The target was bacterial ferrous iron transport protein A.

Target sequence: MLKTLSEAEIGKEYRVIELRGGLNFQRRITAMGLYMGAIVKIVRKAPFRGPLLVDINSSVVAVGRNIALKIFVEEV

Starting nanobody, numbered sequentially: QVQLQESGGGLVQAGGSLRLSCAVSGITFSNYKFYWYRQAPGKQRELVAIIRPNGNTEYADSAKGRFTISRDNTKNTVYLQMDNLKPEDTAVYYCNAGYGRDFYWGQGTQVTVSS

The predicted pose of the binder on its target:
Amino acid sequence: MLKTLSEAEIGKEYRVIELRGGLNFQRRITAMGLYMGAIVKIVRKAPFRGPLLVDINSSVVAVGRNIALKIFVEEV
Amino acid sequence: QVQLQESGGGLVQAGGSLRLSCAVSGITFSNYKFYWYRQAPGKQRELVAIIRPNGNTEYADSAKGRFTISRDNTKNTVYLQMDNLKPEDTAVYYCNAGYGRDFYWGQGTQVTVSS
């Protein structure tokens, strides 16, 4: 079953395998480092559906849950 | 080095079938997950199917019931059997290999489905 970034387990490494959204969405997400093939790890999930703190290339960025639902991942 | 070479694309009438092949070299084939993606003109590349080392498969909704991904570890080849093809399946189809931090793309093969 295909997993979204929103569903990823804290502390596990994942690879981005599909981005679902329009061209503007994909440009913005790619600029954050969430491109096809990127390796990511969830550091923290803020409570009450708050943002995910995602480690991408030794930088931690906040990713909203609605955005994370459009980013598909698989365990490395 | 690592090569993924797709073949088997072509022109086919709606309702027809094609079998794509992806010949793989330069890796330990049995360790890798394999993917088929496709990209239609003016659209983004989308996932079609996954096959894992243990043989487990997954399919995009658009492919379920019509497409079958398979692997032959003795020939180091991945296949995509595409049945009941529709014009909407027209795209360049890409093979991809993933294992650990490895994520390798093939060059793609064109599939064109005429009505």

All structures and outcomes here are a structural model's predictions, plausible but never checked by measurement.

## Trial 1: R101L

The binder's CDR3 residue Arg101, which formed a salt bridge with target Glu13 and lay against Ile39, became leucine. Predicted binding showed a large loss relative to the starting design, which remained the current lead. No reliable pose emerged. Leucine kept a nonpolar surface but could not pair with Glu13, which probably contributed.

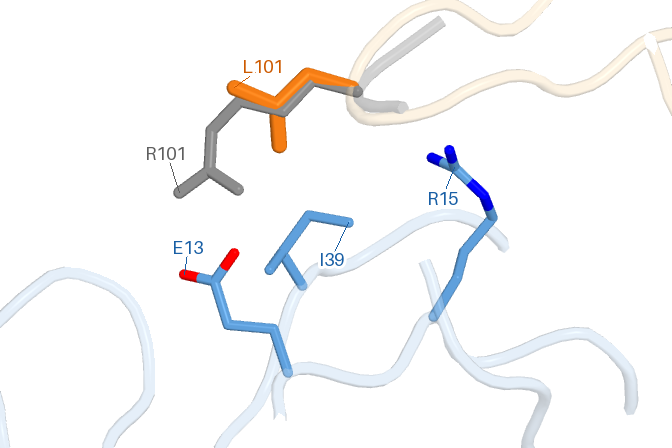
R101L overlaid on the earlier pose, with the old side chain gray, the new one orange, and target Glu13, Arg15 and Ile39 blue. These views use one predicted model apiece and draw its polar contacts as dashes; the text counts only contacts that most of the models share.

## Trial 2: R101G

Glycine removed the binder side chain that reached target Glu13 and Ile39. The computed outcome, compared with the current lead, was a heavy loss. The model could not place the binder with confidence. Both side-chain contacts were forfeited, and the loop may also have become more flexible.

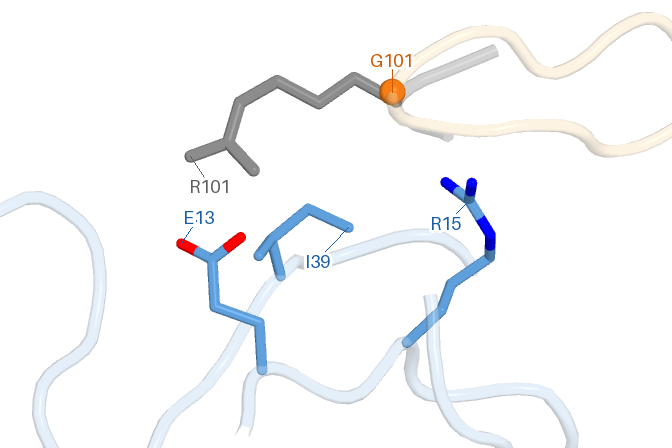
R101G overlaid on the earlier pose, with target Glu13, Arg15 and Ile39.

## Trial 3: I50M

The binder's CDR2 residue Ile50, which only grazed target Leu2, Ile17 and Glu74, became methionine. Predicted affinity was preserved, and the lead was unchanged. The longer side chain rested against Glu74, but nonpolar contact with an acidic residue apparently added little.

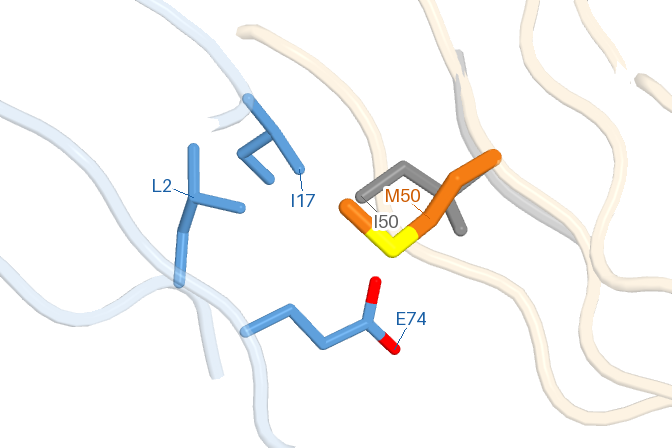
I50M with target Leu2, Ile17 and Glu74.

## Trial 4: R101V

Valine replaced the binder's Arg101, the partner of target Glu13 and Ile39. Modelled binding fell far below that of the current lead. The pose was uncertain. A short, branched side chain presumably supplied neither arginine's reach nor its polar tip.

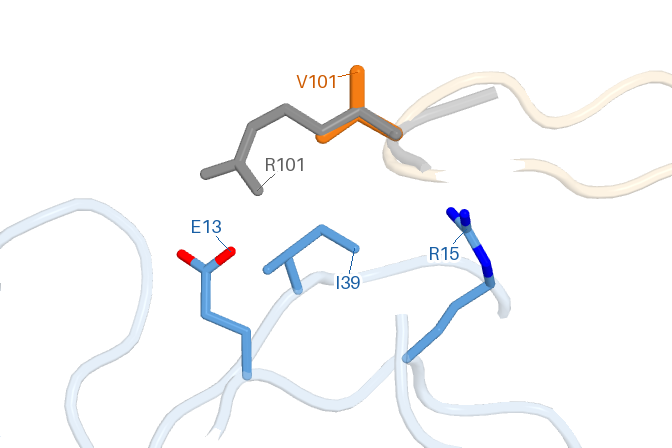
R101V overlaid on the earlier pose, with target Glu13, Arg15 and Ile39.

## Trial 5: R101Y

Tyrosine took the binder's position 101, beside target Glu13 and Ile39. Against the current lead, the predicted outcome was a large loss. No dependable binding geometry was found. A hydroxyl can donate a hydrogen bond to glutamate, but it seemingly could not substitute for the charged group.

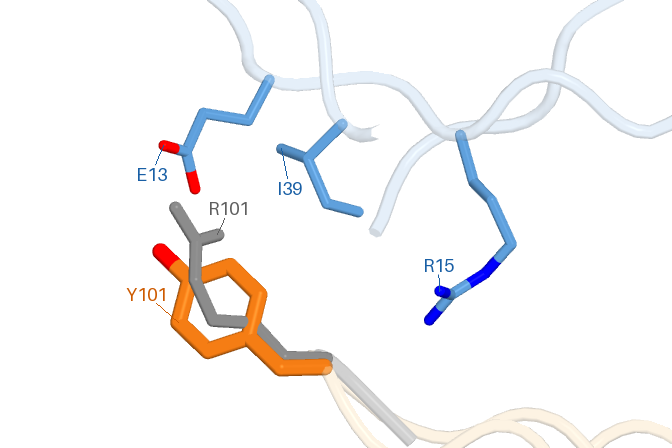
R101Y overlaid on the earlier pose, with target Glu13, Arg15 and Ile39.

## Trial 6: R101W

Tryptophan was tried in place of the binder arginine that contacted target Glu13 and Ile39. Expected affinity dropped sharply. Placement was again unreliable, suggesting that a broad aromatic surface could not make up for arginine's flexible, charged side chain.

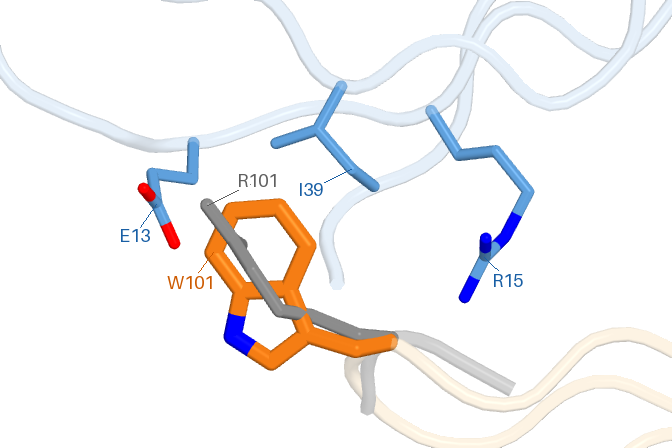
R101W overlaid on the earlier pose, with target Glu13, Arg15 and Ile39.

## Trial 7: R52H

The binder's CDR2 residue Arg52, salt-bridged to target Glu74, became histidine. Computed binding was much weaker than the current lead's. The model settled on no trustworthy pose. Histidine, shorter and mostly neutral, probably could not maintain the charge pair.

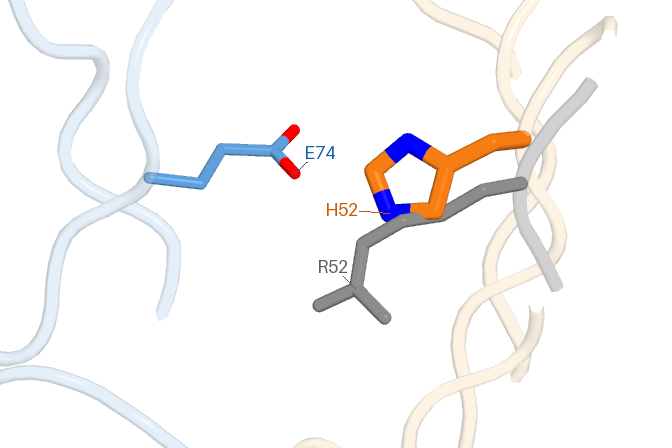
R52H with target Glu74.

## Trial 8: K33R

The binder's CDR1 residue Lys33 became arginine. The lysine had lain against target Glu74, formed a salt bridge with it and hydrogen-bonded to the Glu75 backbone. The predicted outcome was a gain, and K33R became the current lead. Arginine made the same contacts, so these alone did not explain the improvement. Its longer reach and flat guanidinium group may have engaged the carboxylate with better geometry.

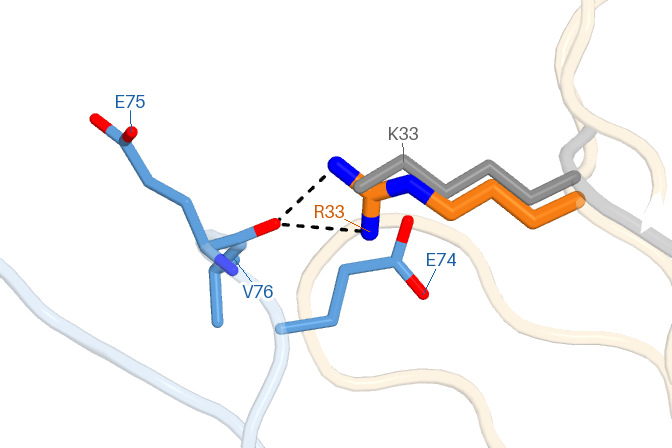
K33R with target Glu74, Glu75 and Val76.

## Trial 9: E58I

The binder's CDR2 residue Glu58, which touched target Met1 and hydrogen-bonded to its backbone, became isoleucine. Modelled affinity held steady, and the mutation was not kept. Ile58 gave up Met1 and nestled against target Leu2, so the new hydrophobic contact likely just offset what was lost.

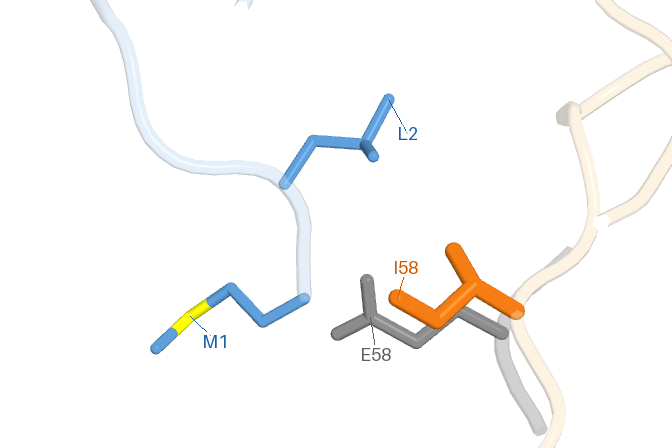
E58I with target Met1 and Leu2.

## Trial 10: I50V

Valine shortened the binder's Ile50, which sat at the fringe of target Leu2, Ile17 and Glu74. Predicted binding was on a par with the current lead, which stayed. Val50 brushed only Leu2 and Glu74, while the binder's Glu58 gained contact with Leu2. Position 50 seemed to bear little load.

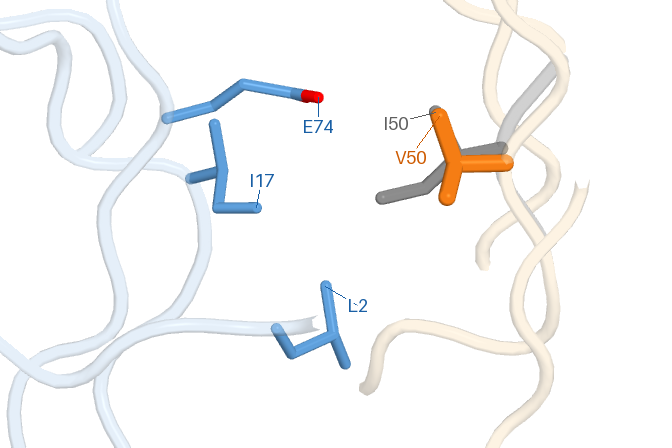
I50V with target Leu2, Ile17 and Glu74.

## Trial 11: F103E

The binder's CDR3 residue Phe103, whose ring lay against target Arg15, Met36 and Gly37, became glutamate. The computed outcome relative to the current lead was a loss. Glu103 kept contact with Arg15 and formed a salt bridge to it, and the binder's Arg101 added a backbone hydrogen bond to Arg15. Contact with Met36 and Gly37 disappeared, however. Covering that nonpolar patch was probably worth more than the new charge pair.

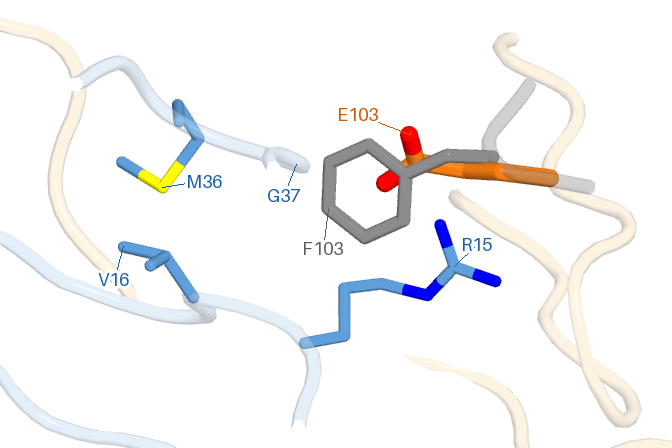
F103E with target Arg15, Val16, Met36 and Gly37.

## Trial 12: R101D

Aspartate reversed the charge of the binder's Arg101, which paired with target Glu13 and touched Ile39. Predicted affinity declined, and the lead stood. Asp101 lost the salt bridge and only skimmed target Arg15 and Ile39. The loss was milder than with the neutral replacements, so charge was unlikely to be the whole explanation, although this lead also differed in carrying K33R.

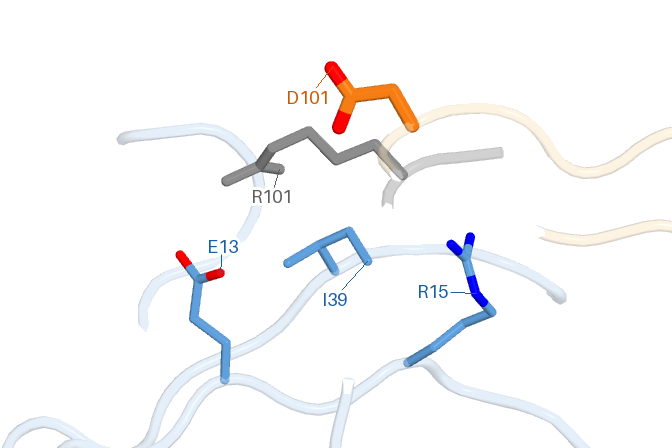
R101D with target Glu13, Arg15 and Ile39.

## Trial 13: Y35I

The binder's CDR1 residue Tyr35, which leaned on target Ile17 and hydrogen-bonded to Glu74, became isoleucine. Modelled binding showed a gain, making K33R/Y35I the current lead. Ile35 had no persistent target contact. The binder's Arg33 also lost its packing against Glu74 and its bond to the Glu75 backbone, and the binder's Leu47 left target Leu2. The contacts did not account for the gain.

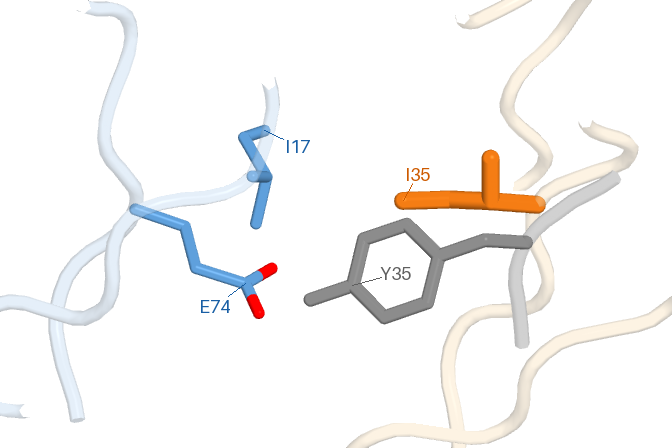
Y35I with target Ile17 and Glu74.

## Trial 14: E58Y

Tyrosine replaced the binder's Glu58, which in this lead touched target Met1 and hydrogen-bonded to the backbones of Met1 and Leu2. The predicted outcome was a gain, and K33R/Y35I/E58Y became the current lead. Tyr58 lay against both residues and hydrogen-bonded to target Arg20. It likely succeeded by combining a broad nonpolar face with a polar tip, whereas isoleucine had offered only nonpolar contact.

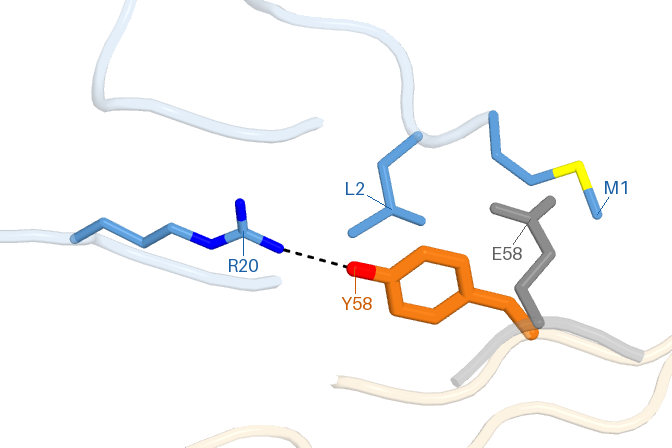
E58Y with target Met1, Leu2 and Arg20.

## Trial 15: R33H

The binder's Arg33 became histidine. In this lead, the arginine rested against target Glu74 and formed a salt bridge with it, while sitting near the like-charged target Arg15. Computed affinity fell steeply. His33 still touched Glu74 but made no salt bridge. The binder's Arg52 regained its bridge to Glu74, and its Arg101 gained a backbone hydrogen bond to Arg15. Apparently, neither these nor relief from repulsion compensated for the missing charge at position 33.

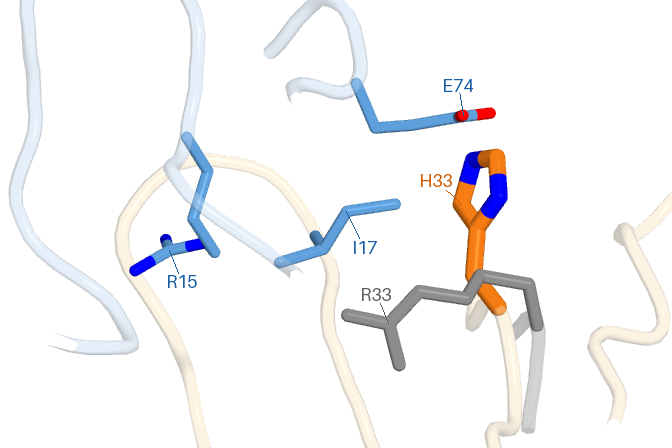
R33H with target Arg15, Ile17 and Glu74.

## Trial 16: T57V

The binder's CDR2 residue Thr57, which had no lasting target contact, became valine. Predicted binding matched the current lead, and threonine was retained. Val57 also stayed clear of the target, so exchanging a hydroxyl for a methyl probably went unfelt at the interface.

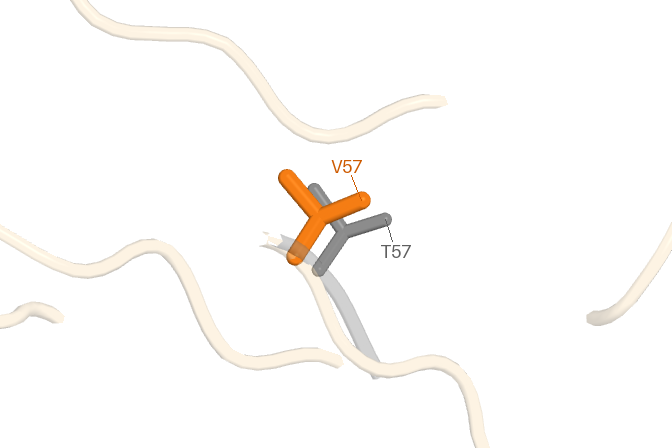
R33K's neighbouring trial, T57V, in close-up, with no target residue near enough to draw.

## Trial 17: R33K

The binder's Arg33, paired with target Glu74 and close to Arg15, reverted to lysine. The modelled outcome against the current lead was a loss. Lys33 kept both the packing and the salt bridge with Glu74. The binder's Arg52 also bridged to Glu74, and its Arg101 made a backbone hydrogen bond to Arg15. However, the binder's Gln44 lost its bond to the target Gly21 backbone, its Tyr58 left target Met1, and its Phe103 left target Met36. Arginine may therefore have seated the whole binder better.

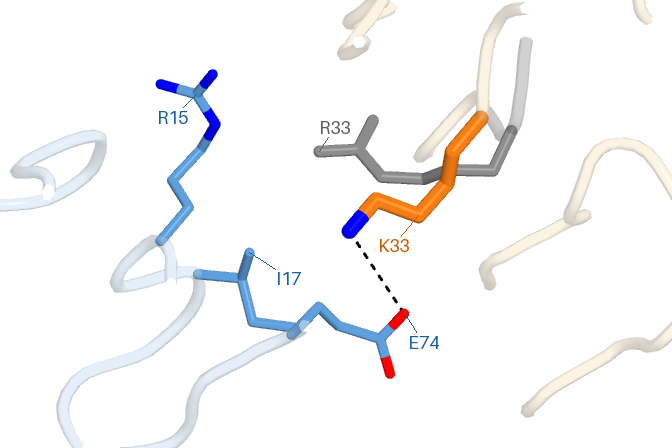
R33K with target Arg15, Ile17 and Glu74.

## Trial 18: I50L

Leucine replaced the binder's Ile50, which lightly touched target Leu2 and Ile17. Expected affinity was essentially unchanged, and the lead stayed. Leu50 made the same faint contacts, and the binder's Arg101 gained a backbone hydrogen bond to target Arg15. The position again appeared tolerant of aliphatic side chains.

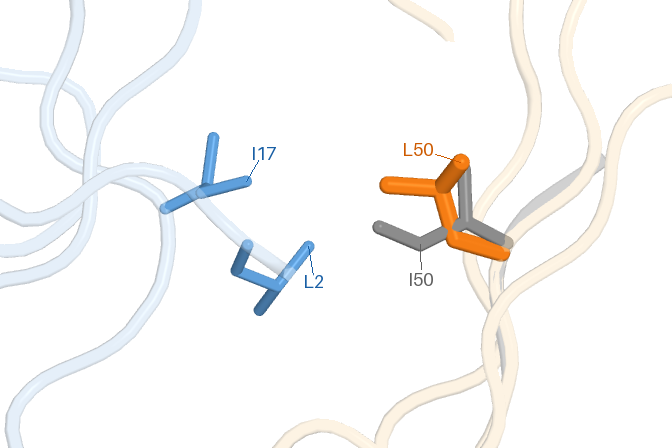
I50L with target Leu2 and Ile17.

## Final design

The best design was K33R/Y35I/E58Y, predicted to bind far better than the starting nanobody and modelled with a confident interface.

Final sequence: QVQLQESGGGLVQAGGSLRLSCAVSGITFSNYRFIWYRQAPGKQRELVAIIRPNGNTYYADSAKGRFTISRDNTKNTVYLQMDNLKPEDTAVYYCNAGYGRDFYWGQGTQVTVSS

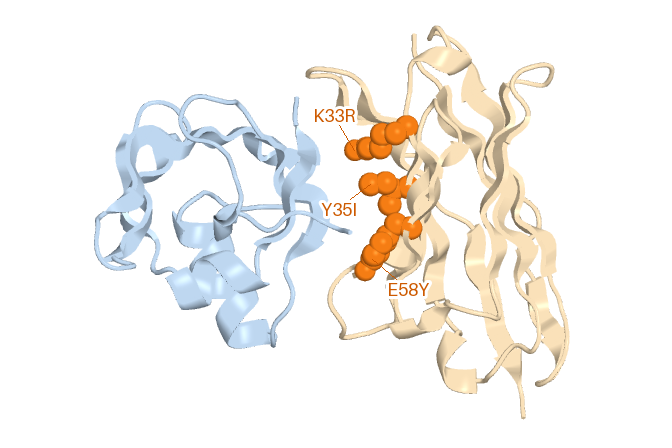
The final complex, with the target pale blue, the binder pale orange and the mutated side chains as orange spheres.

## What the target wanted

The predictions favored long, positive binder side chains facing the target's glutamates: Arg101 at Glu13 and Arg33 at Glu74. At position 33, arginine outperformed lysine and especially histidine. Arg52 also resisted replacement by histidine in the starting design, although its salt bridge was absent from the final model.

Aromatic binder residues were preferred at position 103, covering target Arg15, Met36 and Gly37, and at position 58, where tyrosine joined Met1, Leu2 and Arg20. At position 35, isoleucine beat tyrosine for unclear reasons, and it rested against target Ile17 in the final model.

Several unmutated binder residues completed the interface. Gly100 and Asp102 made backbone hydrogen bonds to target Arg15, and Leu47 made one to Glu18 while lying against Ile17 and Glu18. Tyr37 bonded to the Ile17 backbone and joined Trp105 on target Met36, while Gln44 bonded to the Gly21 backbone and touched Gln26.

Conservative changes at binder positions 50 and 57 made little difference. The predictions argued against replacing Arg101, putting histidine opposite target Glu74, or trading Phe103's nonpolar coverage for a salt bridge.